# A helical minibinder against a putative 3-methyladenine DNA glycosylase

The starting design was a 67-residue minibinder that laid two of its three helices against a putative 3-methyladenine DNA glycosylase, on a surface made mostly of loops. Every structure described here came from a model, and every effect on binding was predicted from those structures rather than measured.

Target sequence: MLPKKFYNRDPAIVAEELLGKIIVKRDNGILKGRIVETEAYYGLSDPASRAKKGAKIMWGGAGVAFIYMVHGNWLFNIITMPKGEPSGVLIRAVEPLKGIKIMKANRGIEDIKNLTSGPGKFTQAFGIDKRYNGIKVYDRTSPIIIKNGEFNGEIVRSHRIGVKHDLPIPLRFYIKDNKFVSRK

Starting design: MKRKLSKKQKKTFLKFLKFRAKFIAKNYKGLPYSTLKIVEEFLQYAKDYGGKEAVKLLEKVKKKLKK

Backbone model:
Amino acid sequence: MLPKKFYNRDPAIVAEELLGKIIVKRDNGILKGRIVETEAYYGLSDPASRAKKGAKIMWGGAGVAFIYMVHGNWLFNIITMPKGEPSGVLIRAVEPLKGIKIMKANRGIEDIKNLTSGPGKFTQAFGIDKRYNGIKVYDRTSPIIIKNGEFNGEIVRSHRIGVKHDLPIPLRFYIKDNKFVSRK
Amino acid sequence: MKRKLSKKQKKTFLKFLKFRAKFIAKNYKGLPYSTLKIVEEFLQYAKDYGGKEAVKLLEKVKKKLKK
């Protein structure tokens, strides 16, 4: 299980290093996925950030899930950096490893490649919604944790997807040629 | 890598770089081992886009991290 100090770092570093790690959800059966695509968000100075007033979770320190809905899709973010710096990492896609029958039922599809290959697909497959907002992914009693894992291949950096006002730096990270990445 | 930006996009990016440089300069002693990598990356962006204040702050931090 990744400790709190793993998340208490620059969001770009955390986003890159989360690739290959295993997200585990264990509160209704066991679901596992390898993280294959992430995006980094810098707080108030980032035009794409949701670091608006009223979001206490974003300011409370590293390793806390920040979950919100966009266009009917739940987005799973992990807060990074020390308390008072509202930065984070969006998990955009995972490779499904365990609990595939549950994921198929949650998604209403049979095609494994489409179970978890996008930020809304991932959360729907895992049954992640607002109930998990504010959980600590480094806590041993958490229903969602992240474990060490390995992967083969190169890491690619690109610009973030679906961001109207972006920074001119590549803050999307993904495993090259991985079939579960949302966009190649 | 330098990217062609509108005047508004450049202003926004320079503001971002200034904010990041100030944060790093204030907090670098408590940040993780990868801080030099981040400092060098943002320093290059600041140089590429003419962020003079960010350059000054990040050069100072870079020198201290190398000692």

Near the binder's N terminus, Arg3 hydrogen-bonded to the target's His159 and joined Leu5 against Pro168. From the first helix, Phe13 lay on the target's Pro168 and Ile169, Phe16 spanned Tyr42, Ser45, Leu167 and Ile169, and Phe23 covered Met81 and Glu85. The binder's Arg20 formed a salt bridge with that same glutamate.

From the second helix, Ile38 rested on the target's Asp10 and Ile13, Phe42 met Tyr42, and Tyr45 met Ile169. The binder's Lys37 and Glu41 paired with the target's Glu16 and Arg157, respectively. This design was the first lead, and each mutant was built from, and compared with, the lead of the moment.

## Phe16Leu and Phe23Leu

The first mutant carried Phe16Leu and Phe23Leu, and the modelled interaction got far weaker. These first-helix rings had covered separate target patches, one around Tyr42 and Leu167, the other at Met81 and Glu85. Without them, the model could not place the binder reliably. Leucine is hydrophobic but lacks a broad, flat face, so lost packing was a plausible cause at either site.

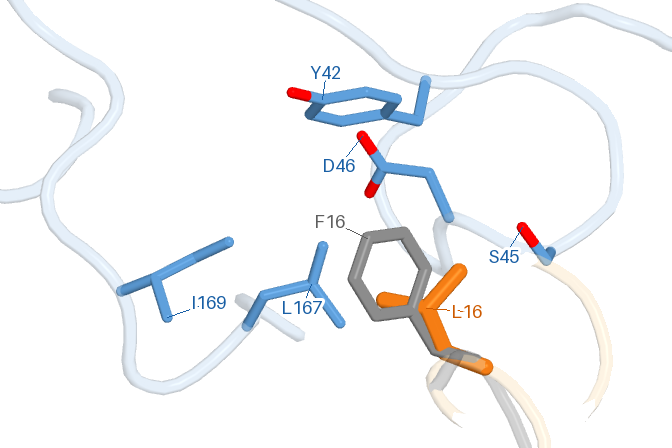
Phe16Leu is overlaid on the earlier pose near the target's Tyr42, Leu167 and Ile169, with the old side chain gray, the new one orange and target residues blue. The close-ups each come from a single predicted structure, whose polar contacts are dashed; a bond that most other predictions lack is treated as absent in the text.

## Phe16His, Phe19Ile, Arg20Tyr and Tyr45Phe

With Phe16His, Phe19Ile, Arg20Tyr and Tyr45Phe, the binder was much less likely to bind, by the model. Histidine brought polarity to a largely nonpolar patch, and tyrosine lacked the charge that had paired Arg20 with the target's Glu85. The ring against the target's Ser45 also went, as did the hydroxyl of the binder's Tyr45. No dependable arrangement emerged, so these remained chemical suspicions.

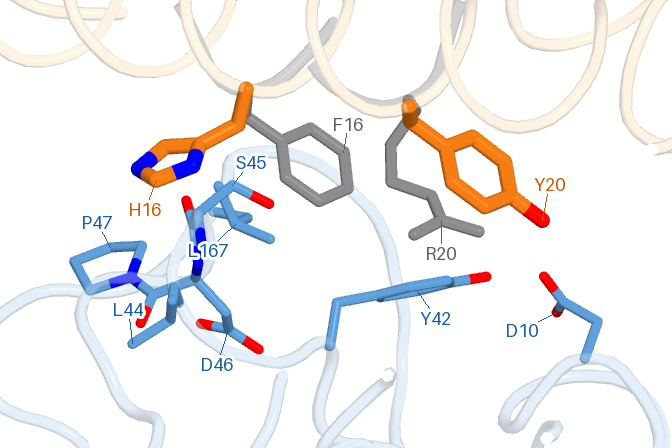
Phe16His and Arg20Tyr are laid onto the earlier pose, near the target's Asp10, Tyr42, Ser45 and Leu167.

## Leu57Ile

Leu57Ile left the modelled interaction essentially unchanged. The position lay in the third helix, and neither side chain kept up contact with the target. Exchanging similar hydrophobic residues there presumably disturbed little, and the starting design remained the current lead.

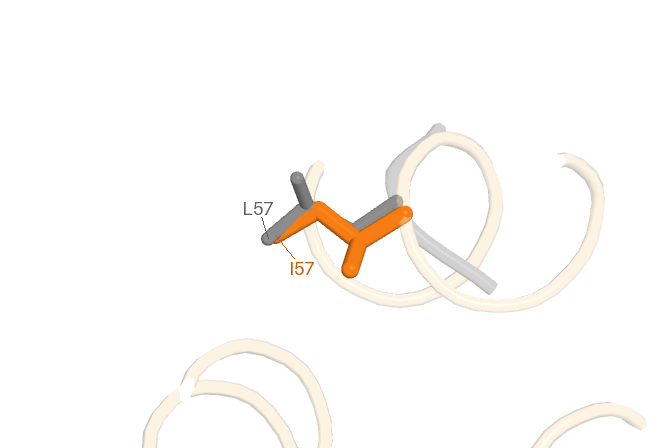
Leu57Ile is shown with no target residue close enough to draw.

## Phe13Asn and Phe16Leu

Pairing Phe13Asn with Phe16Leu weakened the modelled interaction greatly. The two rings, a helical turn apart, had together covered the target's Leu167, Pro168 and Ile169, and the mutant had no convincing placement. A small polar amide and a smaller aliphatic group probably made a poor cover for that hydrophobic stretch.

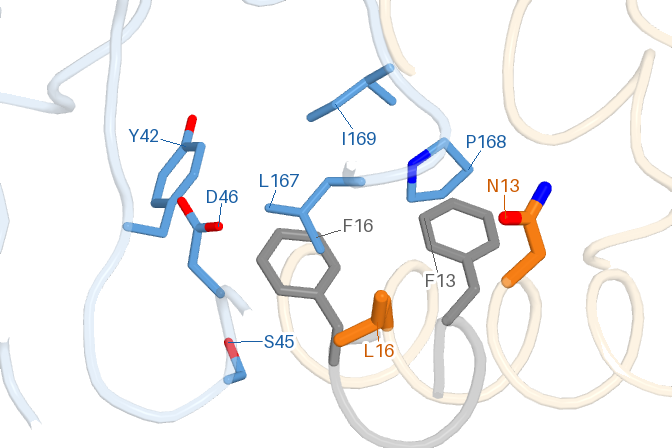
Phe13Asn and Phe16Leu appear beside the target's Tyr42, Leu167, Pro168 and Ile169.

## Tyr33His, Ser34Ala, Glu41Ser and Phe42Ile

Next came Tyr33His, Ser34Ala, Glu41Ser and Phe42Ile, all in the second helix, and the model judged binding far less likely. Tyr33 had only grazed the target's Arg9, while Ser34 had rested on Ile13. Losing the salt bridge to the target's Arg157 and the ring against its Tyr42 seemed more serious, but the mutant's position was too uncertain to tell.

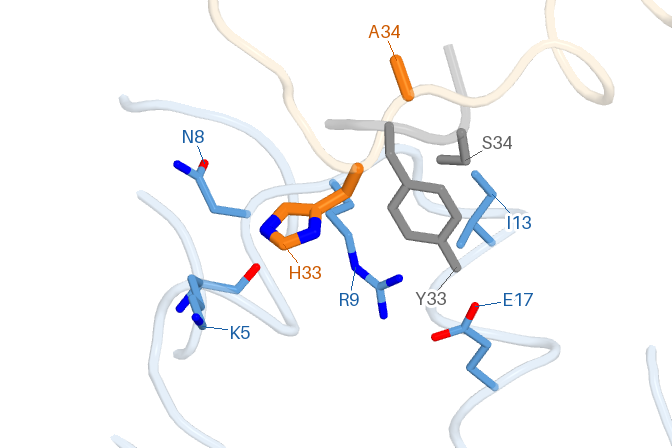
Tyr33His and Ser34Ala are shown with the target's Asn8, Arg9 and Ile13.

## Lys37Leu, Glu41Trp, Phe42Ile and Tyr45Phe

The modelled interaction got weaker with Lys37Leu, Glu41Trp, Phe42Ile and Tyr45Phe. The salt bridges to the target's Glu16 and Arg157 disappeared, and neither Leu37 nor Ile42 held a lasting contact. Trp41 did find the target's Pro170, Phe45 stayed on Ile169, and the binder's Arg20 gained a salt bridge to Asp10. Apparently those contacts did not repay what the second helix had given up.

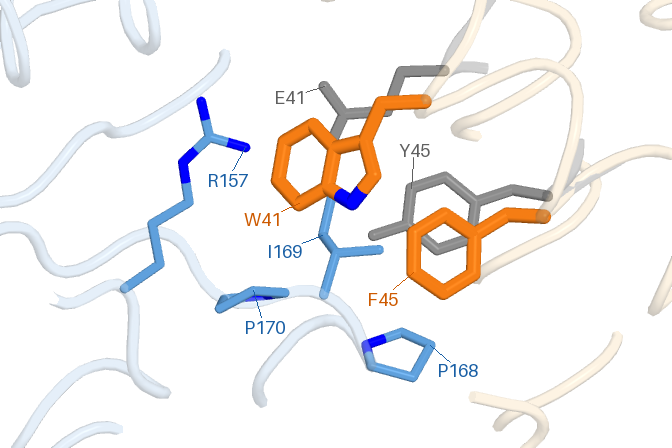
Glu41Trp and Tyr45Phe appear with the target's Arg157, Ile169 and Pro170.

## Arg3Ser, Phe16Ile, Ile38Phe and Glu41Ile

A mutant combining Arg3Ser, Phe16Ile, Ile38Phe and Glu41Ile was much less likely to bind, by the model. It shortened the side chain that had reached the target's His159, removed the ring between Tyr42 and Leu167, added bulk beside Ile13 and took away Arg157's charged partner. Any of these could have explained why no clear binding mode was found.

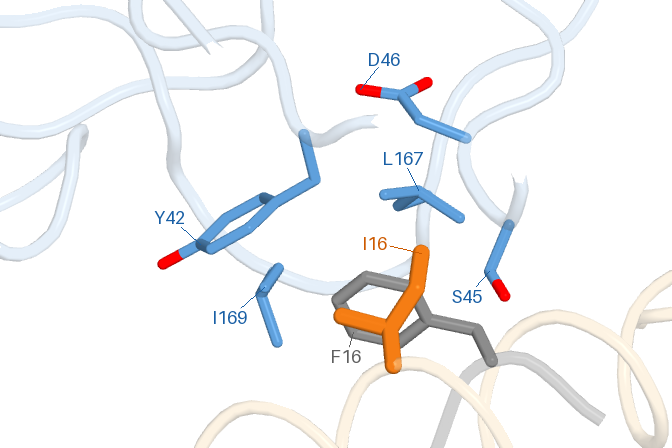
Phe16Ile is shown among the target's Tyr42, Ser45, Leu167 and Ile169.

## Leu5Met, Phe19His, Ile38Lys and Glu41Tyr

Leu5Met, Phe19His, Ile38Lys and Glu41Tyr together made the modelled interaction far weaker. Leu5 and Phe19 had touched the target's Pro168 and Ser45, but the new contacts could not be read with confidence. Lysine might have suited the target's Asp10, yet it also brought a charge beside hydrophobic Ile13, and tyrosine could not preserve the salt bridge to Arg157. The starting design was still the current lead.

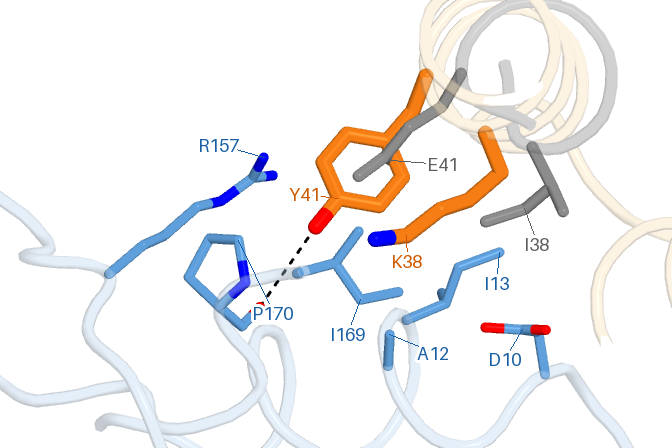
Ile38Lys and Glu41Tyr appear near the target's Asp10, Ile13, Arg157 and Pro170.

## Ser6Asn and Lys37Arg

With Ser6Asn and Lys37Arg, the binder became more likely to bind, by the model. Position 6, in the N-terminal loop, had no persistent contact before or after. Arg37 kept the salt bridge to the target's Glu16, despite lying near the like-charged Arg157, and the binder's Phe42 gained packing against Ile169. Arginine's broader charged group may have let the second helix settle differently, although neither change was tested alone. Both were carried forward in the new lead.

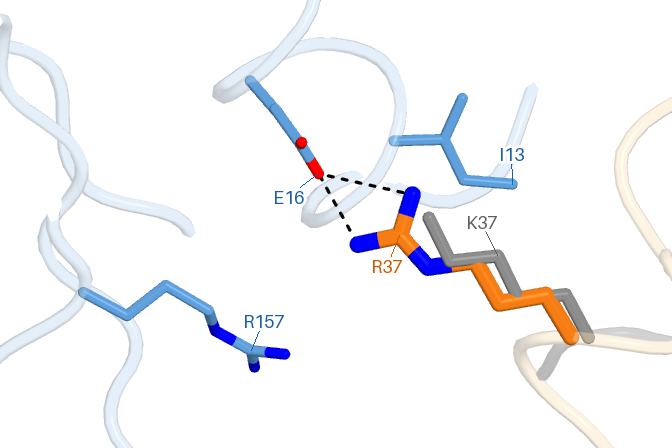
Lys37Arg is shown with the target's Ile13, Glu16 and Arg157.

## Phe16Arg and Phe19Ser

Introducing Phe16Arg and Phe19Ser into that lead sharply weakened the modelled interaction. Both rings had lain against the target's Ser45, and Phe16 had also reached Tyr42, Leu167 and Ile169. The model found no trustworthy fit, perhaps because arginine's charge was costly to bury there and serine offered little packing surface.

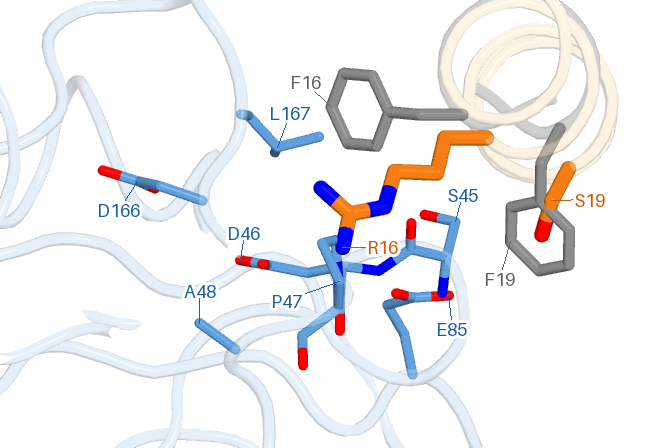
Phe16Arg and Phe19Ser are overlaid on the earlier pose, near the target's Ser45, Asp46, Asp166 and Leu167.

## Phe16Asn

Phe16Asn, on its own, made binding far less likely in the model. Replacing just this ring, which had bridged the target's Tyr42 and Leu167 loops, was enough to leave the binder without a reliable placement. Asparagine is small and polar, but leucine and isoleucine had also featured in much poorer mutants. Those had carried other changes, so a need for a large, nonpolar aromatic ring remained an inference, though one consistent with every replacement.

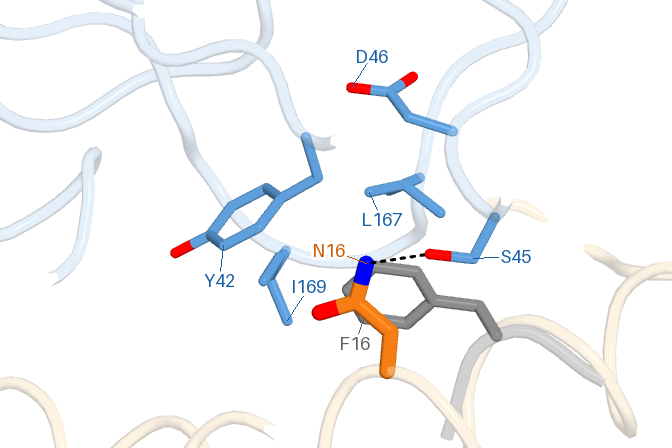
Phe16Asn appears among the target's Tyr42, Ser45, Leu167 and Ile169.

## Phe13Met, Leu31Met, Ile38Thr and Tyr45Ile

After Phe13Met, Leu31Met, Ile38Thr and Tyr45Ile, the modelled interaction was much weaker. Met13 still lay on the target's Pro168 and Ile169, and Met31 packed against Met81, where leucine had only brushed Pro82. The binder's Ser34 and Arg37 even gained contacts with Arg9 and Glu17, respectively.

However, Thr38 kept the target's Asp10 but lost Ile13, Ile45 scarcely reached Ile169, and the binder's Phe42 lost Ile169 altogether. Thinner packing over these target isoleucines probably outweighed the gains.

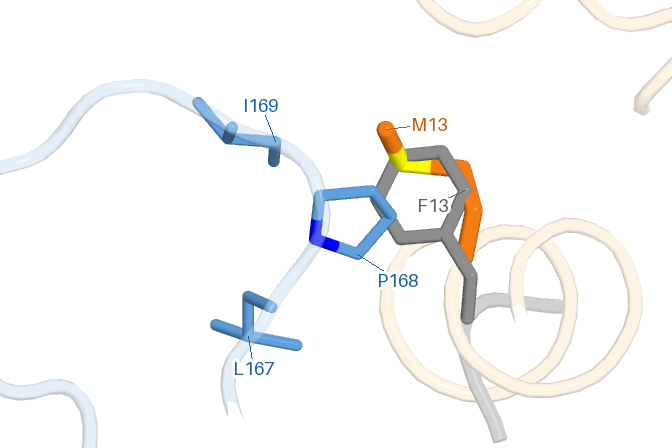
Phe13Met is shown beside the target's Leu167, Pro168 and Ile169.

## Arg20Gln

The single change Arg20Gln strengthened the modelled interaction. Glutamine kept this first-helix position against the target's Tyr42, gave up the salt bridge to Glu85 and formed a hydrogen bond to Ser45. A neutral amide is generally cheaper to withdraw from water than a charged group, which may have suited this partly nonpolar site. The mutant became the current lead, adding Gln20 to Asn6 and Arg37.

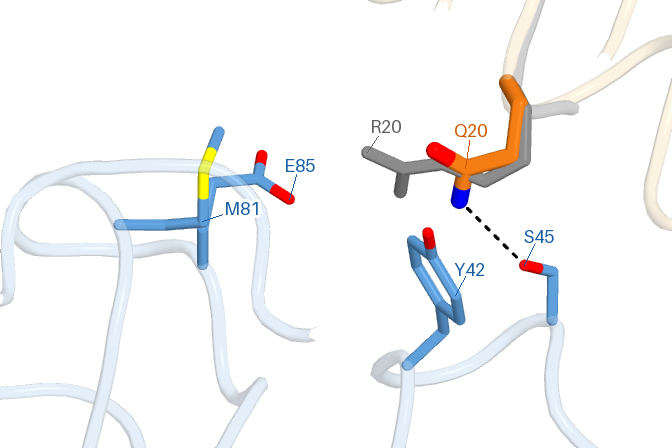
Arg20Gln appears with the target's Tyr42, Ser45, Met81 and Glu85.

## Gln20Ser and Ser34Ile

By the model, Gln20Ser with Ser34Ile left the binder far less likely to bind. Serine was probably too short to reproduce glutamine's contacts with the target's Tyr42 and Ser45. Isoleucine, meanwhile, may have crowded a spot where Ser34 had just skimmed the target's Arg9 and Ile13. With no settled arrangement to inspect, neither explanation could be preferred.

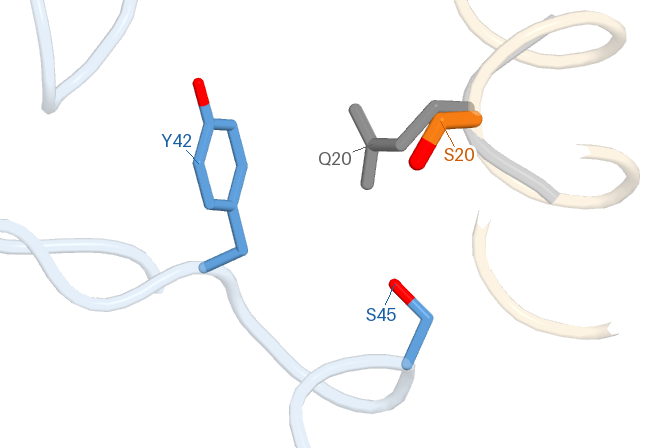
Gln20Ser is laid onto the earlier pose beside the target's Tyr42 and Ser45.

## Arg3Met, Thr12Glu, Gly30Glu and Leu65Ile

The mutant bearing Arg3Met, Thr12Glu, Gly30Glu and Leu65Ile was more likely to bind, by the model. In the current lead, Arg3 had made only glancing contact with the target's His159, whereas methionine's flexible, nonpolar chain lay against both His159 and Pro168. At the end of the first helix, Glu30 reached a surface that glycine had not, hydrogen-bonding to the target's Asn8 and resting on Pro82.

Glu12 lost threonine's contact with the target's Pro47, and position 65 stayed off the interface. Elsewhere, the binder's Phe13 gained Leu167, its Phe23 gained Pro82, and its Gln20 hydrogen-bonded to Glu85. Better seating at both ends of the first helix was a plausible reason, though no single change could take the credit. All four passed into the new lead.

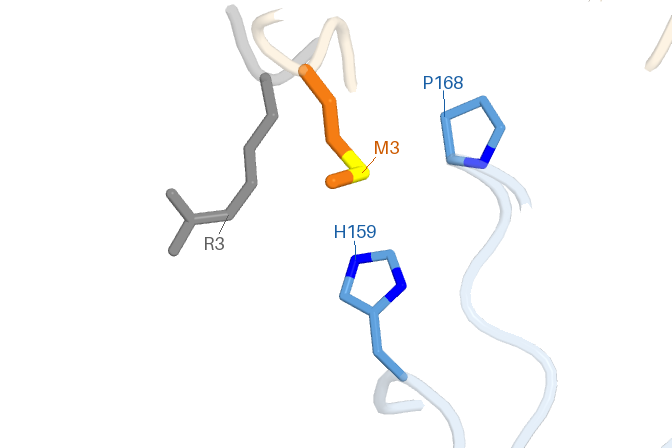
Arg3Met is shown with the target's His159 and Pro168.

## Lys10Leu

Lys10Leu made the modelled interaction weaker. Neither residue at this first-helix position engaged the target steadily, so direct contacts did not explain the result. The binder's Phe13 lost the target's Leu167 and its Leu31 lost Met81, while its Arg37 gained Ile13, hinting at a shift in seating. The current lead kept its lysine.

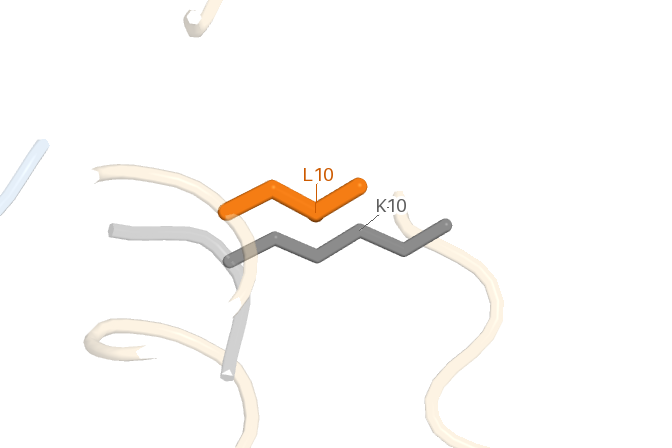
Lys10Leu is shown with no target residue near enough to appear.

## Met3Arg and Ile38Tyr

With Met3Arg and Ile38Tyr, the model found binding much less likely. Arg3 still lay against the target's His159 and Pro168, and Tyr38 against Asp10 and Ile13, so the local contacts gave little explanation. Farther away, the binder's Phe13 lost Leu167 and its Phe23 lost Lys83. The bulkier tyrosine may have nudged the binder out of position, but the restored charge at position 3 could also have contributed.

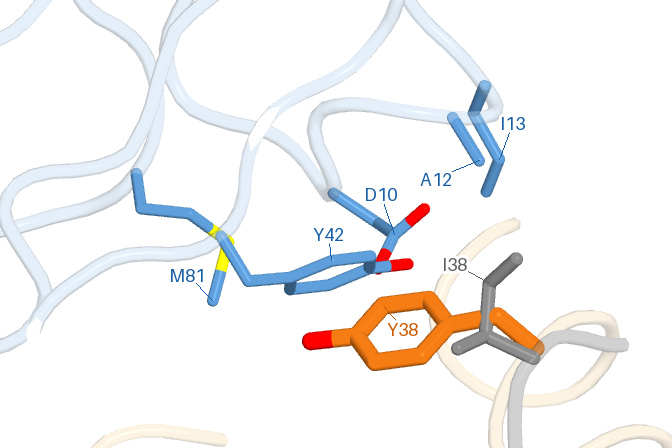
Ile38Tyr appears among the target's Asp10, Ile13, Tyr42 and Met81.

## Arg3Met, Ser6Asn, Thr12Glu, Arg20Gln, Gly30Glu, Lys37Arg and Leu65Ile together

The best design carried these seven changes. By the model, it was far more likely to bind than the starting design, and its interface was predicted with confidence.

Final design: MKMKLNKKQKKEFLKFLKFQAKFIAKNYKELPYSTLRIVEEFLQYAKDYGGKEAVKLLEKVKKKIKK

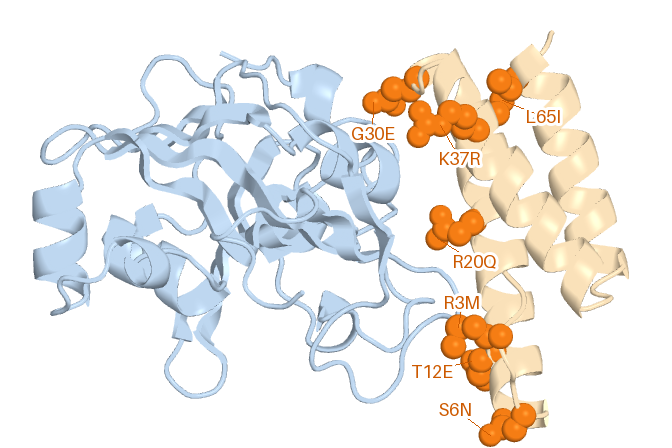
The whole final complex is shown with the target pale blue, the binder pale orange and the side chains that differ from the start as orange spheres.

## What this target wanted from a binder

The predictions favored an aromatic core, with the binder's Phe13, Phe16, Phe42 and Tyr45 covering the target's Tyr42 and its loop from Leu167 to Ile169. The evidence was clearest for Phe16. Alongside, the binder's Phe19 lay on Ser45 and its Phe23 on the loop from Met81 to Glu85. A branched hydrophobic residue seemed to suit binder position 38, against the target's Ile13: mutants with phenylalanine, tyrosine, lysine or threonine there all fared far worse, though each carried other changes.

Around that core, the favored design had a neutral amide at position 20, a flexible nonpolar chain at position 3, and a glutamate at position 30 reaching the target's Asn8 and Pro82. It also kept a positive charge at 37 for the target's Glu16 and a negative one at 41 for Arg157. Of these, only the amide was tested by itself.

The predictions argued against shrinking the core rings or making them polar, and against trading the second helix's charged pairs and aromatic packing for other hydrophobic contacts. They also cautioned against assuming that a residue outside the interface, such as the binder's Lys10, was free to change.